Reviewing a minibinder against a Lactobacillales minor capsid protein

The target is a minor capsid protein from Lactobacillales, or possibly one domain of it: MDLTERLVESINTIIDLPIKCKIGYLTKAETLCAYPLPGGRTLSEDWAGNKERESQFEIGITTKDQKLADQTLWKIANHIDRLQDTHGLVSRDQGFELETIELTGMPYISDQDIQGYSTYLLTIKIMYLQRSERI

The starting design is a 67-residue minibinder: SAEEEYQSLRERYERLRELYREFLERQARGEGMMPGLLEWFQVQLARLRKRIEEARKAAEEARKAAA

In silico complex, binder last:
Amino acid sequence: MDLTERLVESINTIIDLPIKCKIGYLTKAETLCAYPLPGGRTLSEDWAGNKERESQFEIGITTKDQKLADQTLWKIANHIDRLQDTHGLVSRDQGFELETIELTGMPYISDQDIQGYSTYLLTIKIMYLQRSERI
Amino acid sequence: SAEEEYQSLRERYERLRELYREFLERQARGEGMMPGLLEWFQVQLARLRKRIEEARKAAEEARKAAA
Repeated sequence: MDLTERLVESINTIIDLPIKCKIGYLTKAETLCAYPLPGGRTLSEDWAGNKERESQFEIGITTKDQKLADQTLWKIANHIDRLQDTHGLVSRDQGFELETIELTGMPYISDQDIQGYSTYLLTIKIMYLQRSERI
Repeated sequence: SAEEEYQSLRERYERLRELYREFLERQARGEGMMPGLLEWFQVQLARLRKRIEEARKAAEEARKAAA
């Protein structure tokens, strides 16, 4: 099931995205990351073992440049809104089918580190159908 | 249905408006100025208000057609 890979790949299609997004956790260097948060849940399951799932993701940018963070985050927010309207997040291995994708938490600045890097975080929620692997 | 789309858009609008309020509160506390994101919120809320009005009219026309 390739939800995280498709999300990051989709973010990297944004025109003029200043930093390439990667899967993983934030570092103290200038980075843009996306990763799933713990606590995803199954909302329902059908007779074939297909599950309606809810997962949260965090998208974060670490940078010294607040203007860069602003530009990057609004472009990502706009892209997420477009994915909601178009259902534009599509599995390559038939592992999921997108139902909804929406912003659930707004960017905030965590404490700056001693080198002047600030971390800005954006949270999204993805609801999707997870396909059973067989039958 | 037209009524379900109307309700869905209203819920989406309310969630986005709540996020906007939280964003403004954080900026007021000095958690950084993000004018691009501020503008994005304002544009999206206006866009959703327009879509809601269109969906309201479609739901009303569907009710009239069923009468």

All structures and binding effects described here come from computation, not from experiment.

The first step mutates binder arginine 47 to glutamine, and predicted binding is essentially unchanged. Arg47, on the second helix, only grazes the target's Asp81, and glutamine finds no lasting partner, so there seems to be little to lose. The starting design remains the running best.

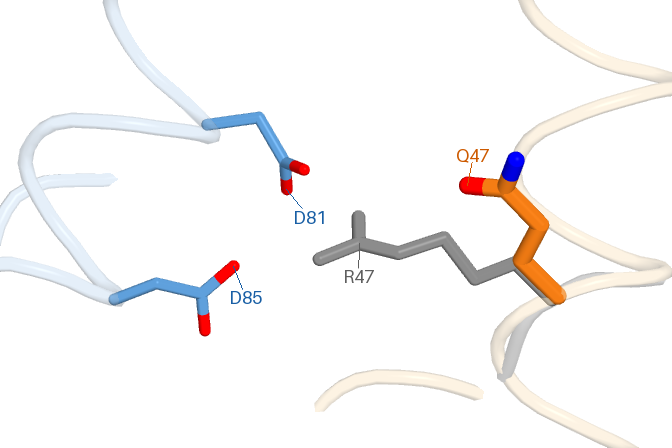
Arginine 47 to glutamine near target Asp81 and Asp85, with the old side chain gray, the new one orange and target residues blue. Only one of the repeated predictions is pictured each time, with dashes for its possible hydrogen bonds; some don't hold up in repeat predictions, and the text doesn't count them.

Glycine 36 to alanine and leucine 37 to methionine, made together early in the binder's second helix, are predicted to boost binding. Both positions keep their backbone hydrogen bonds to target Asp70. The methyl group of Ala36 adds packing against target Asp70 and Trp74, while Met37 stays on target Leu73, Trp74 and Pro107 and trades Met106 for Ala77. Alanine also favors a helix more than glycine does, but this step alone cannot divide the credit. Both mutations are carried forward.

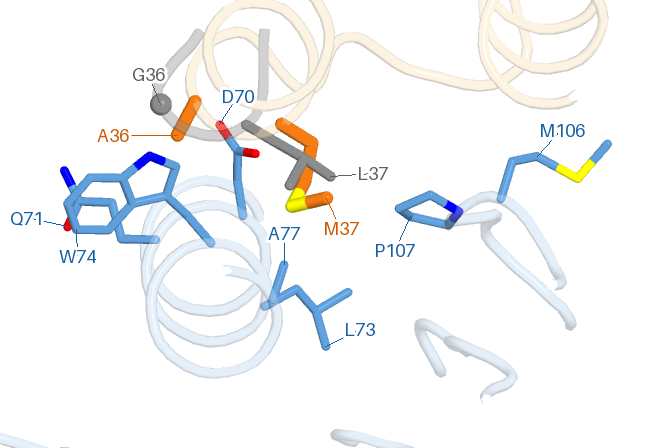
Glycine 36 to alanine and leucine 37 to methionine, with target Asp70, Leu73, Trp74 and Ala77.

With leucine 19 to valine, on the binder's first helix, the design is expected to be a stronger binder. Valine touches the same stretch of target strand as leucine, Leu103, Thr104 and Gly105, so its contacts do not explain the gain. A shorter side chain may let the helix settle more comfortably. Elsewhere, binder Arg47 gains a salt bridge to target Asp85. This becomes the running best.

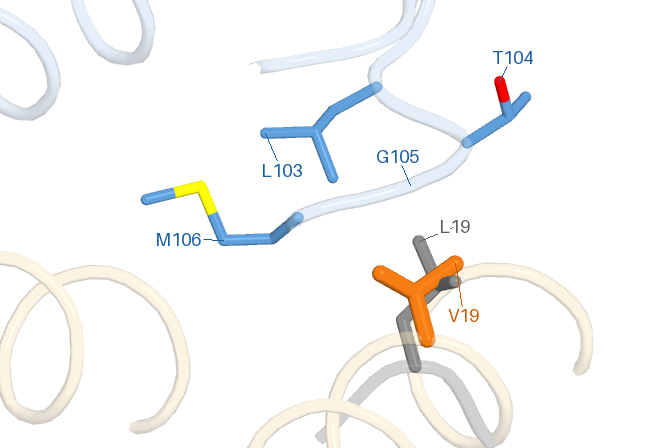
Leucine 19 to valine beside target Leu103, Thr104 and Gly105.

Changing methionine 34 to proline, in the loop between the binder's helices, is predicted to diminish binding sharply. Met34 lies against target Asp70, Met106 and Tyr120, whereas the variant cannot be placed reliably on the target. Proline removes a long, flexible side chain and restricts the backbone, and either effect could be responsible. Met34 stays.

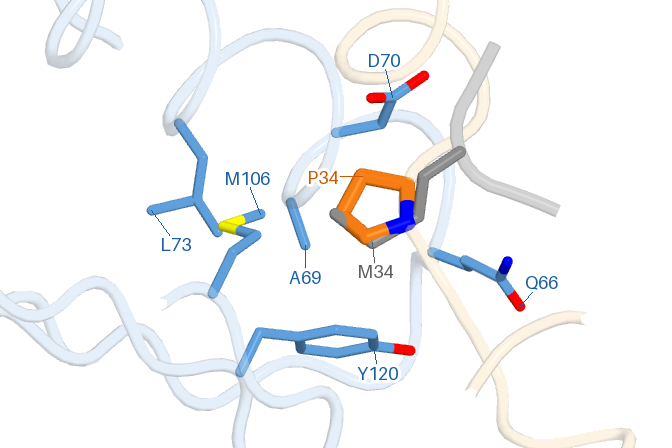
Methionine 34 to proline, overlaid on the earlier design's pose, near target Asp70, Met106 and Tyr120.

Reverting binder alanine 36 to glycine is expected to give a weaker binder. The backbone hydrogen bond to target Asp70 survives, but the packing against Asp70 and Trp74 goes. Because binder Met37 is still present, this step shows that alanine contributes in its own right, probably through that packing or by steadying the helix. Ala36 is kept.

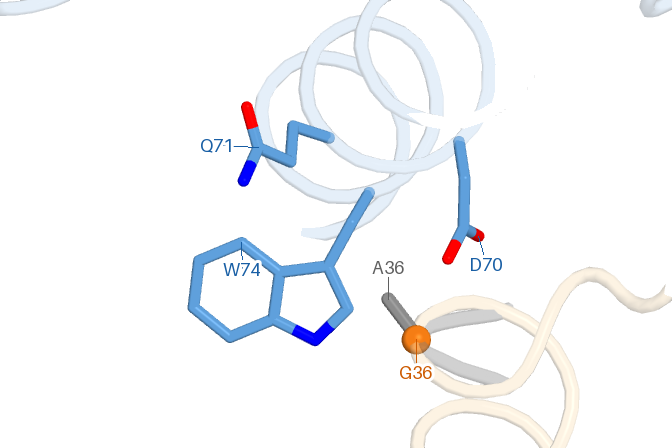
Alanine 36 to glycine, facing target Asp70, Gln71 and Trp74.

Tryptophan 40 to tyrosine, on the binder's second helix, is predicted to boost binding. Tryptophan covers target Trp74, Ala77, Asn78 and Leu103 and hydrogen bonds to Asn78. Tyrosine gives up Trp74, keeps the other packing, and both touches and hydrogen bonds to target Asp81. Binder Gln44 also settles against Asp81. A plausible reading is that the hydroxyl suits the charged carboxylate while the ring still covers the nonpolar surface. Tyr40 joins the running best.

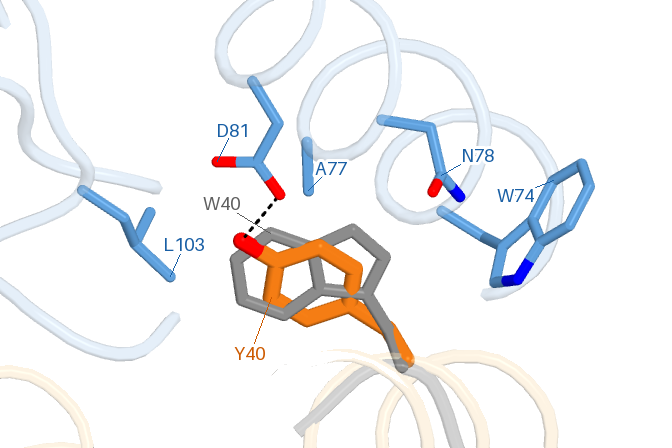
Tryptophan 40 to tyrosine among target Trp74, Ala77, Asn78, Asp81 and Leu103.

One helical turn along the binder, glutamine 44 to arginine leaves expected binding about level. Arginine replaces a hydrogen bond to target Asp81 with salt bridges to Asp81 and Asp85, but binder Arg47 loses its own bridge to Asp85. The arginines may simply compete for the same acidic patch. Gln44 is retained.

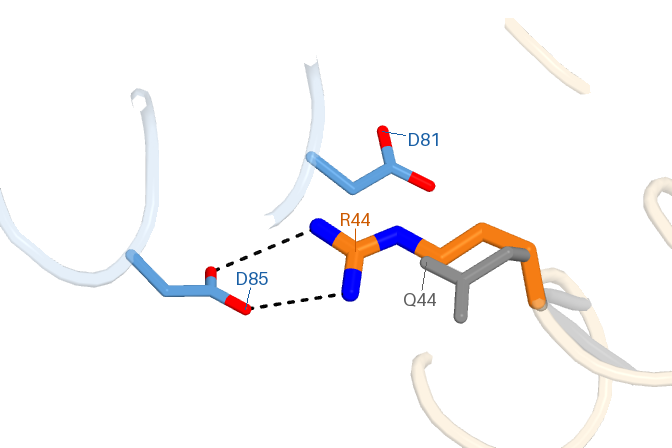
Glutamine 44 to arginine opposite target Asp81 and Asp85.

In the binder's loop, methionine 33 to leucine makes no appreciable difference to predicted binding. Either residue hydrogen bonds to target Gln66 through its backbone, which probably explains why the swap matters so little. The running best is unchanged.

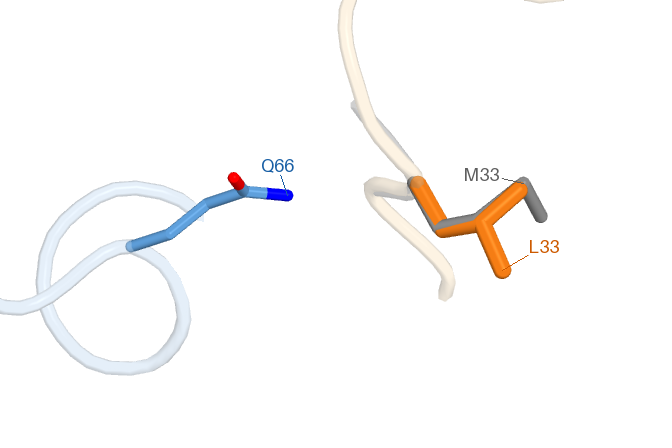
Methionine 33 to leucine next to target Gln66.

A design carrying both arginine 26 to isoleucine and tyrosine 40 to threonine is expected to be a much weaker binder. On the binder's first helix, position 26 shifts from target Tyr108 to Met106. Thr40 only skims the target helix, losing tyrosine's packing and its hydrogen bond to target Asp81. The missing ring is a likely cause, though the two mutations are not separated here. Neither is kept.

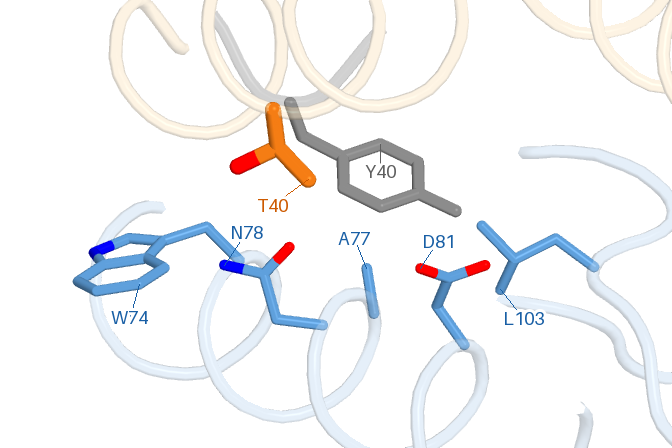
Tyrosine 40 to threonine, with target Ala77, Asn78, Asp81 and Leu103.

Phenylalanine 41 to tryptophan, on the binder's second helix, is predicted to diminish binding greatly. Phe41 rests on the hydrophobic side chains of target Leu103 and Met106, while tryptophan meets Gly105 instead. Binder Arg15 also loses its salt bridge to target Glu102, which binder Arg12 takes over. The larger ring seems not to fit, disturbing the surrounding interface. Phe41 remains.

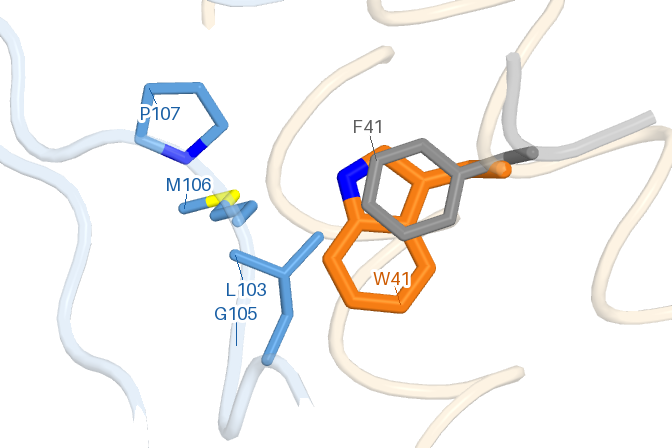
Phenylalanine 41 to tryptophan near target Leu103, Gly105 and Met106.

Pairing methionine 37 to tyrosine with glutamate 39 to phenylalanine is expected to make a far weaker binder. Tyr37 keeps the backbone bond to target Asp70 and the packing on Leu73 and Trp74, and exchanges target Met106 for Ala77, Pro107 and Leu122. Binder Glu39 hardly reaches target Trp74, and Phe39 has no stable contact. The contacts do not explain so large a loss, though a rigid ring may crowd a site that methionine can adapt to. Both mutations are dropped.

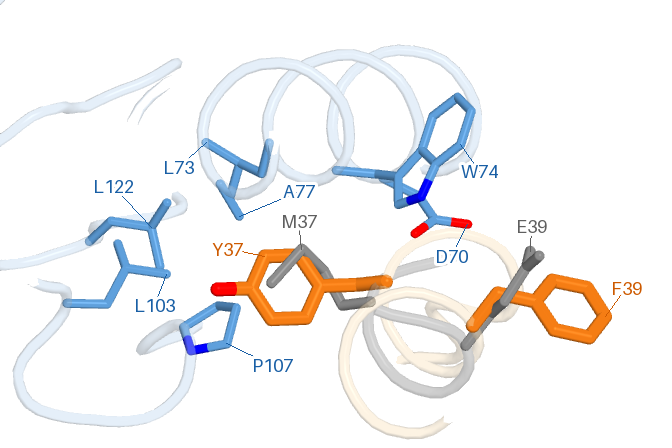
Methionine 37 to tyrosine and glutamate 39 to phenylalanine, with target Leu73, Trp74, Pro107 and Leu122.

Mutating binder tyrosine 40 to histidine diminishes predicted binding severely. Histidine hydrogen bonds to target Asn78 and Asp81 and still touches Ala77 and Asn78, but it no longer packs against Leu103 or Asp81. This suggests that hydrogen bonding is not enough, and that the position needs a larger, more hydrophobic ring. Tyr40 stays.

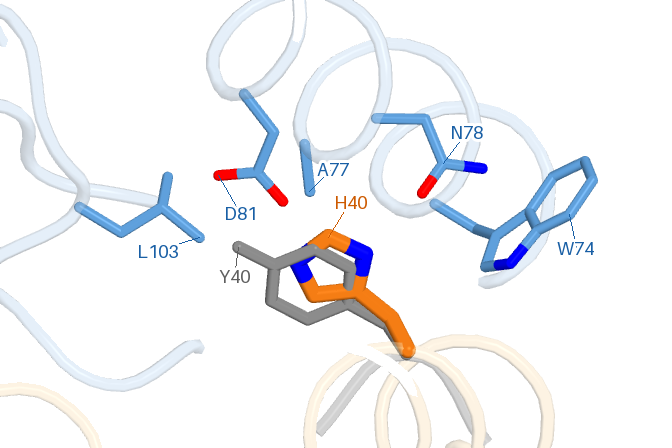
Tyrosine 40 to histidine beside target Asn78, Asp81 and Leu103.

Proline 35 to arginine together with tyrosine 40 to isoleucine is expected to yield a much weaker binder. Pro35, at the start of the binder's second helix, makes only glancing contact with target Asp70. The variant has no trustworthy modelled position, so its contacts cannot be read. Losing the tyrosine ring is a reasonable suspect, but proline may also help shape the helix start. The running best stands.

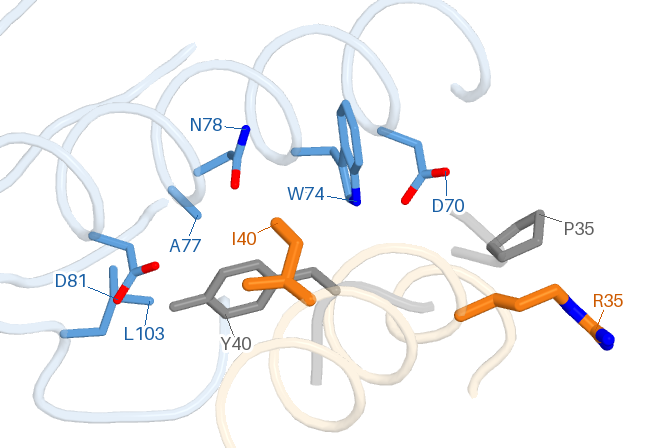
Proline 35 to arginine and tyrosine 40 to isoleucine, with target Asp70, Trp74 and Asp81.

On the binder's first helix, valine 19 to phenylalanine is predicted to diminish binding. In the running best, valine touches target Thr104 and Gly105, and phenylalanine adds Leu103, while binder Gln44 loses its packing on target Asp81. Since valine outperforms both leucine and phenylalanine, this strand appears to prefer a compact neighbor even when a bigger one reaches more of it. Val19 is kept.

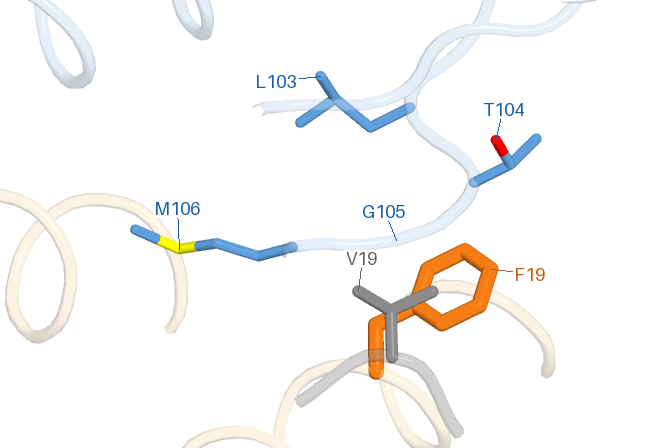
Valine 19 to phenylalanine along target Leu103, Thr104 and Gly105.

A far weaker binder is expected from tyrosine 40 to arginine. A positive charge near target Asp81 might look attractive, but no dependable bound arrangement emerges. Presumably a flexible, charged chain cannot replace an aromatic ring over target Ala77 and Leu103. The mutation is discarded.

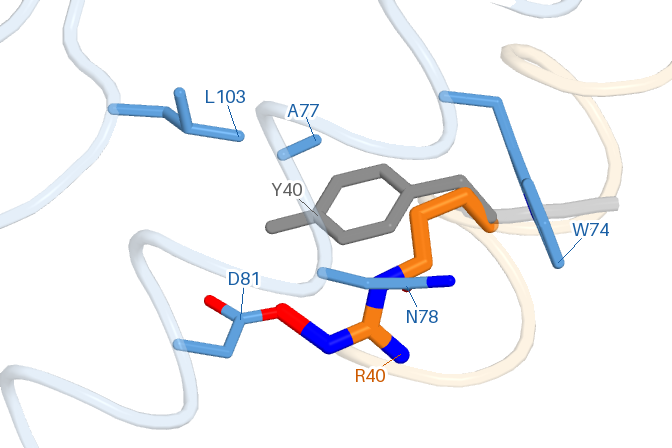
Tyrosine 40 to arginine near target Ala77, Asp81 and Leu103.

Binder tyrosine 40 to valine is predicted to diminish binding heavily. Valine touches target Trp74 and Ala77 but not Asn78, Asp81 or Leu103, and its side chain cannot hydrogen bond. Hydrophobic character without reach therefore seems insufficient here. The running best keeps its tyrosine.

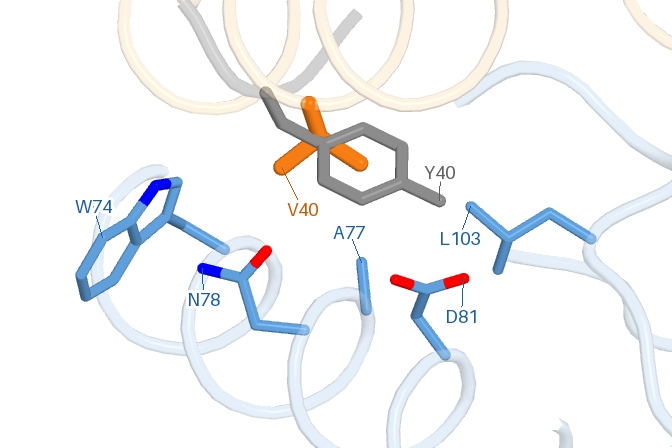
Tyrosine 40 to valine, facing target Trp74, Ala77, Asp81 and Leu103.

Farther along the binder's second helix, arginine 51 to methionine leaves predicted binding much as it was. The salt bridge to target Asp85 disappears, and methionine makes no persistent contact in its place. That bridge appears dispensable, perhaps because binder Arg47 also pairs with Asp85. Arg51 stays in the running best.

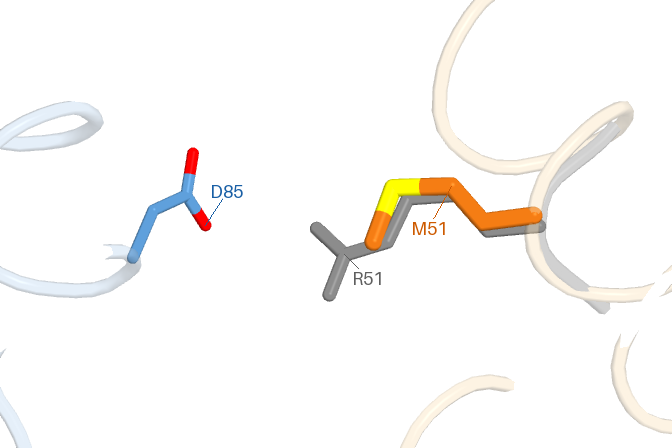
Arginine 51 to methionine opposite target Asp85.

Combining tyrosine 40 to isoleucine with phenylalanine 41 to glutamine is expected to produce a much weaker binder. This removes the neighboring binder rings that together cover target Ala77, Leu103 and Met106, and the variant cannot be positioned with any certainty. Loss of the hydrophobic center is a likely reason, although each mutation's share is unknown. Neither is carried forward.

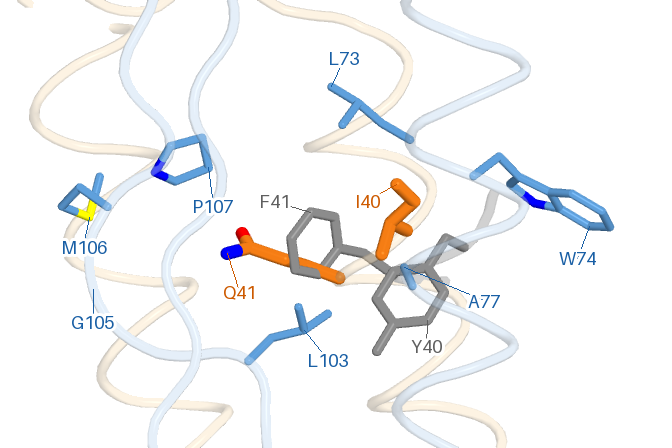
Tyrosine 40 to isoleucine and phenylalanine 41 to glutamine, with target Ala77, Leu103 and Met106.

Alanine 36 to aspartate and phenylalanine 41 to tyrosine are together predicted to diminish binding steeply. Binder Asp36 keeps alanine's contacts but puts a negative charge beside target Asp70. Binder Tyr41 hydrogen bonds to the backbone of target Gly105 and touches Pro107, leaving Leu103 and Met106. Charge repulsion, lost hydrophobic packing or both could account for the result, and the pair is set aside.

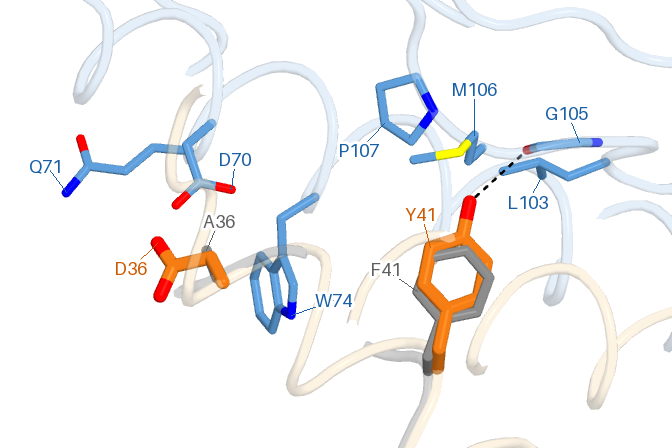
Alanine 36 to aspartate and phenylalanine 41 to tyrosine, with target Asp70, Gly105, Met106 and Pro107.

The best design overall carries glycine 36 to alanine, leucine 37 to methionine, leucine 19 to valine and tryptophan 40 to tyrosine. It is expected to be a much stronger binder than the starting design, and its interface is modelled with confidence.

Its sequence is: SAEEEYQSLRERYERLREVYREFLERQARGEGMMPAMLEYFQVQLARLRKRIEEARKAAEEARKAAA

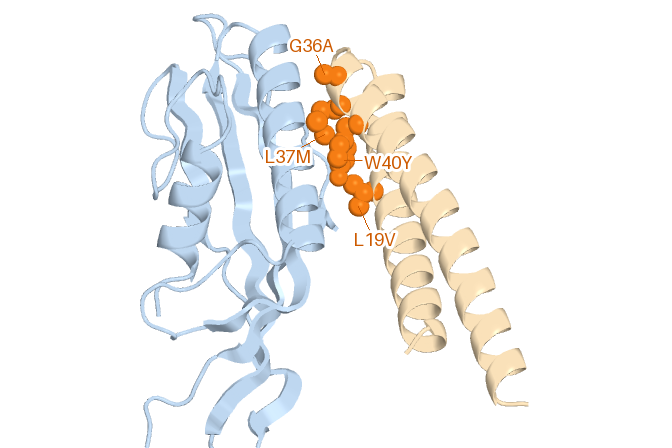
The whole final complex, with the target pale blue, the binder pale orange and the side chains that differ from the start as orange spheres.

Against this target, the predictions favor an interface centered on aromatic rings at binder positions 40 and 41. Position 40 does best with tyrosine, which spans target Ala77, Asn78 and Leu103 and hydrogen bonds to Asp81. Tryptophan is a less favorable alternative, while histidine, valine and arginine are strongly disfavored. Position 41 suits phenylalanine against target Leu103 and Met106. Tryptophan fares badly there, as do glutamine and tyrosine, though those appear only alongside other mutations.

Around that center, the predictions favor modest nonpolar side chains on the binder: valine at 19 against the target strand, alanine at 36 against target Asp70 and Trp74, and methionine at 34 near target Tyr120. Methionine at 37 fits against target Leu73 and Trp74, although its advantage over leucine is never isolated. The backbone hydrogen bonds from binder positions 33, 36 and 37 to target Gln66 and Asp70 persist from start to finish and look worth preserving.

Adding or removing charge at binder positions 44, 47 and 51 changes predicted binding little. The things to avoid are proline at 34, extra bulk at 19 or 41, loss of the large ring at 40 and, more tentatively, tyrosine at 37 or an acidic side chain facing target Asp70.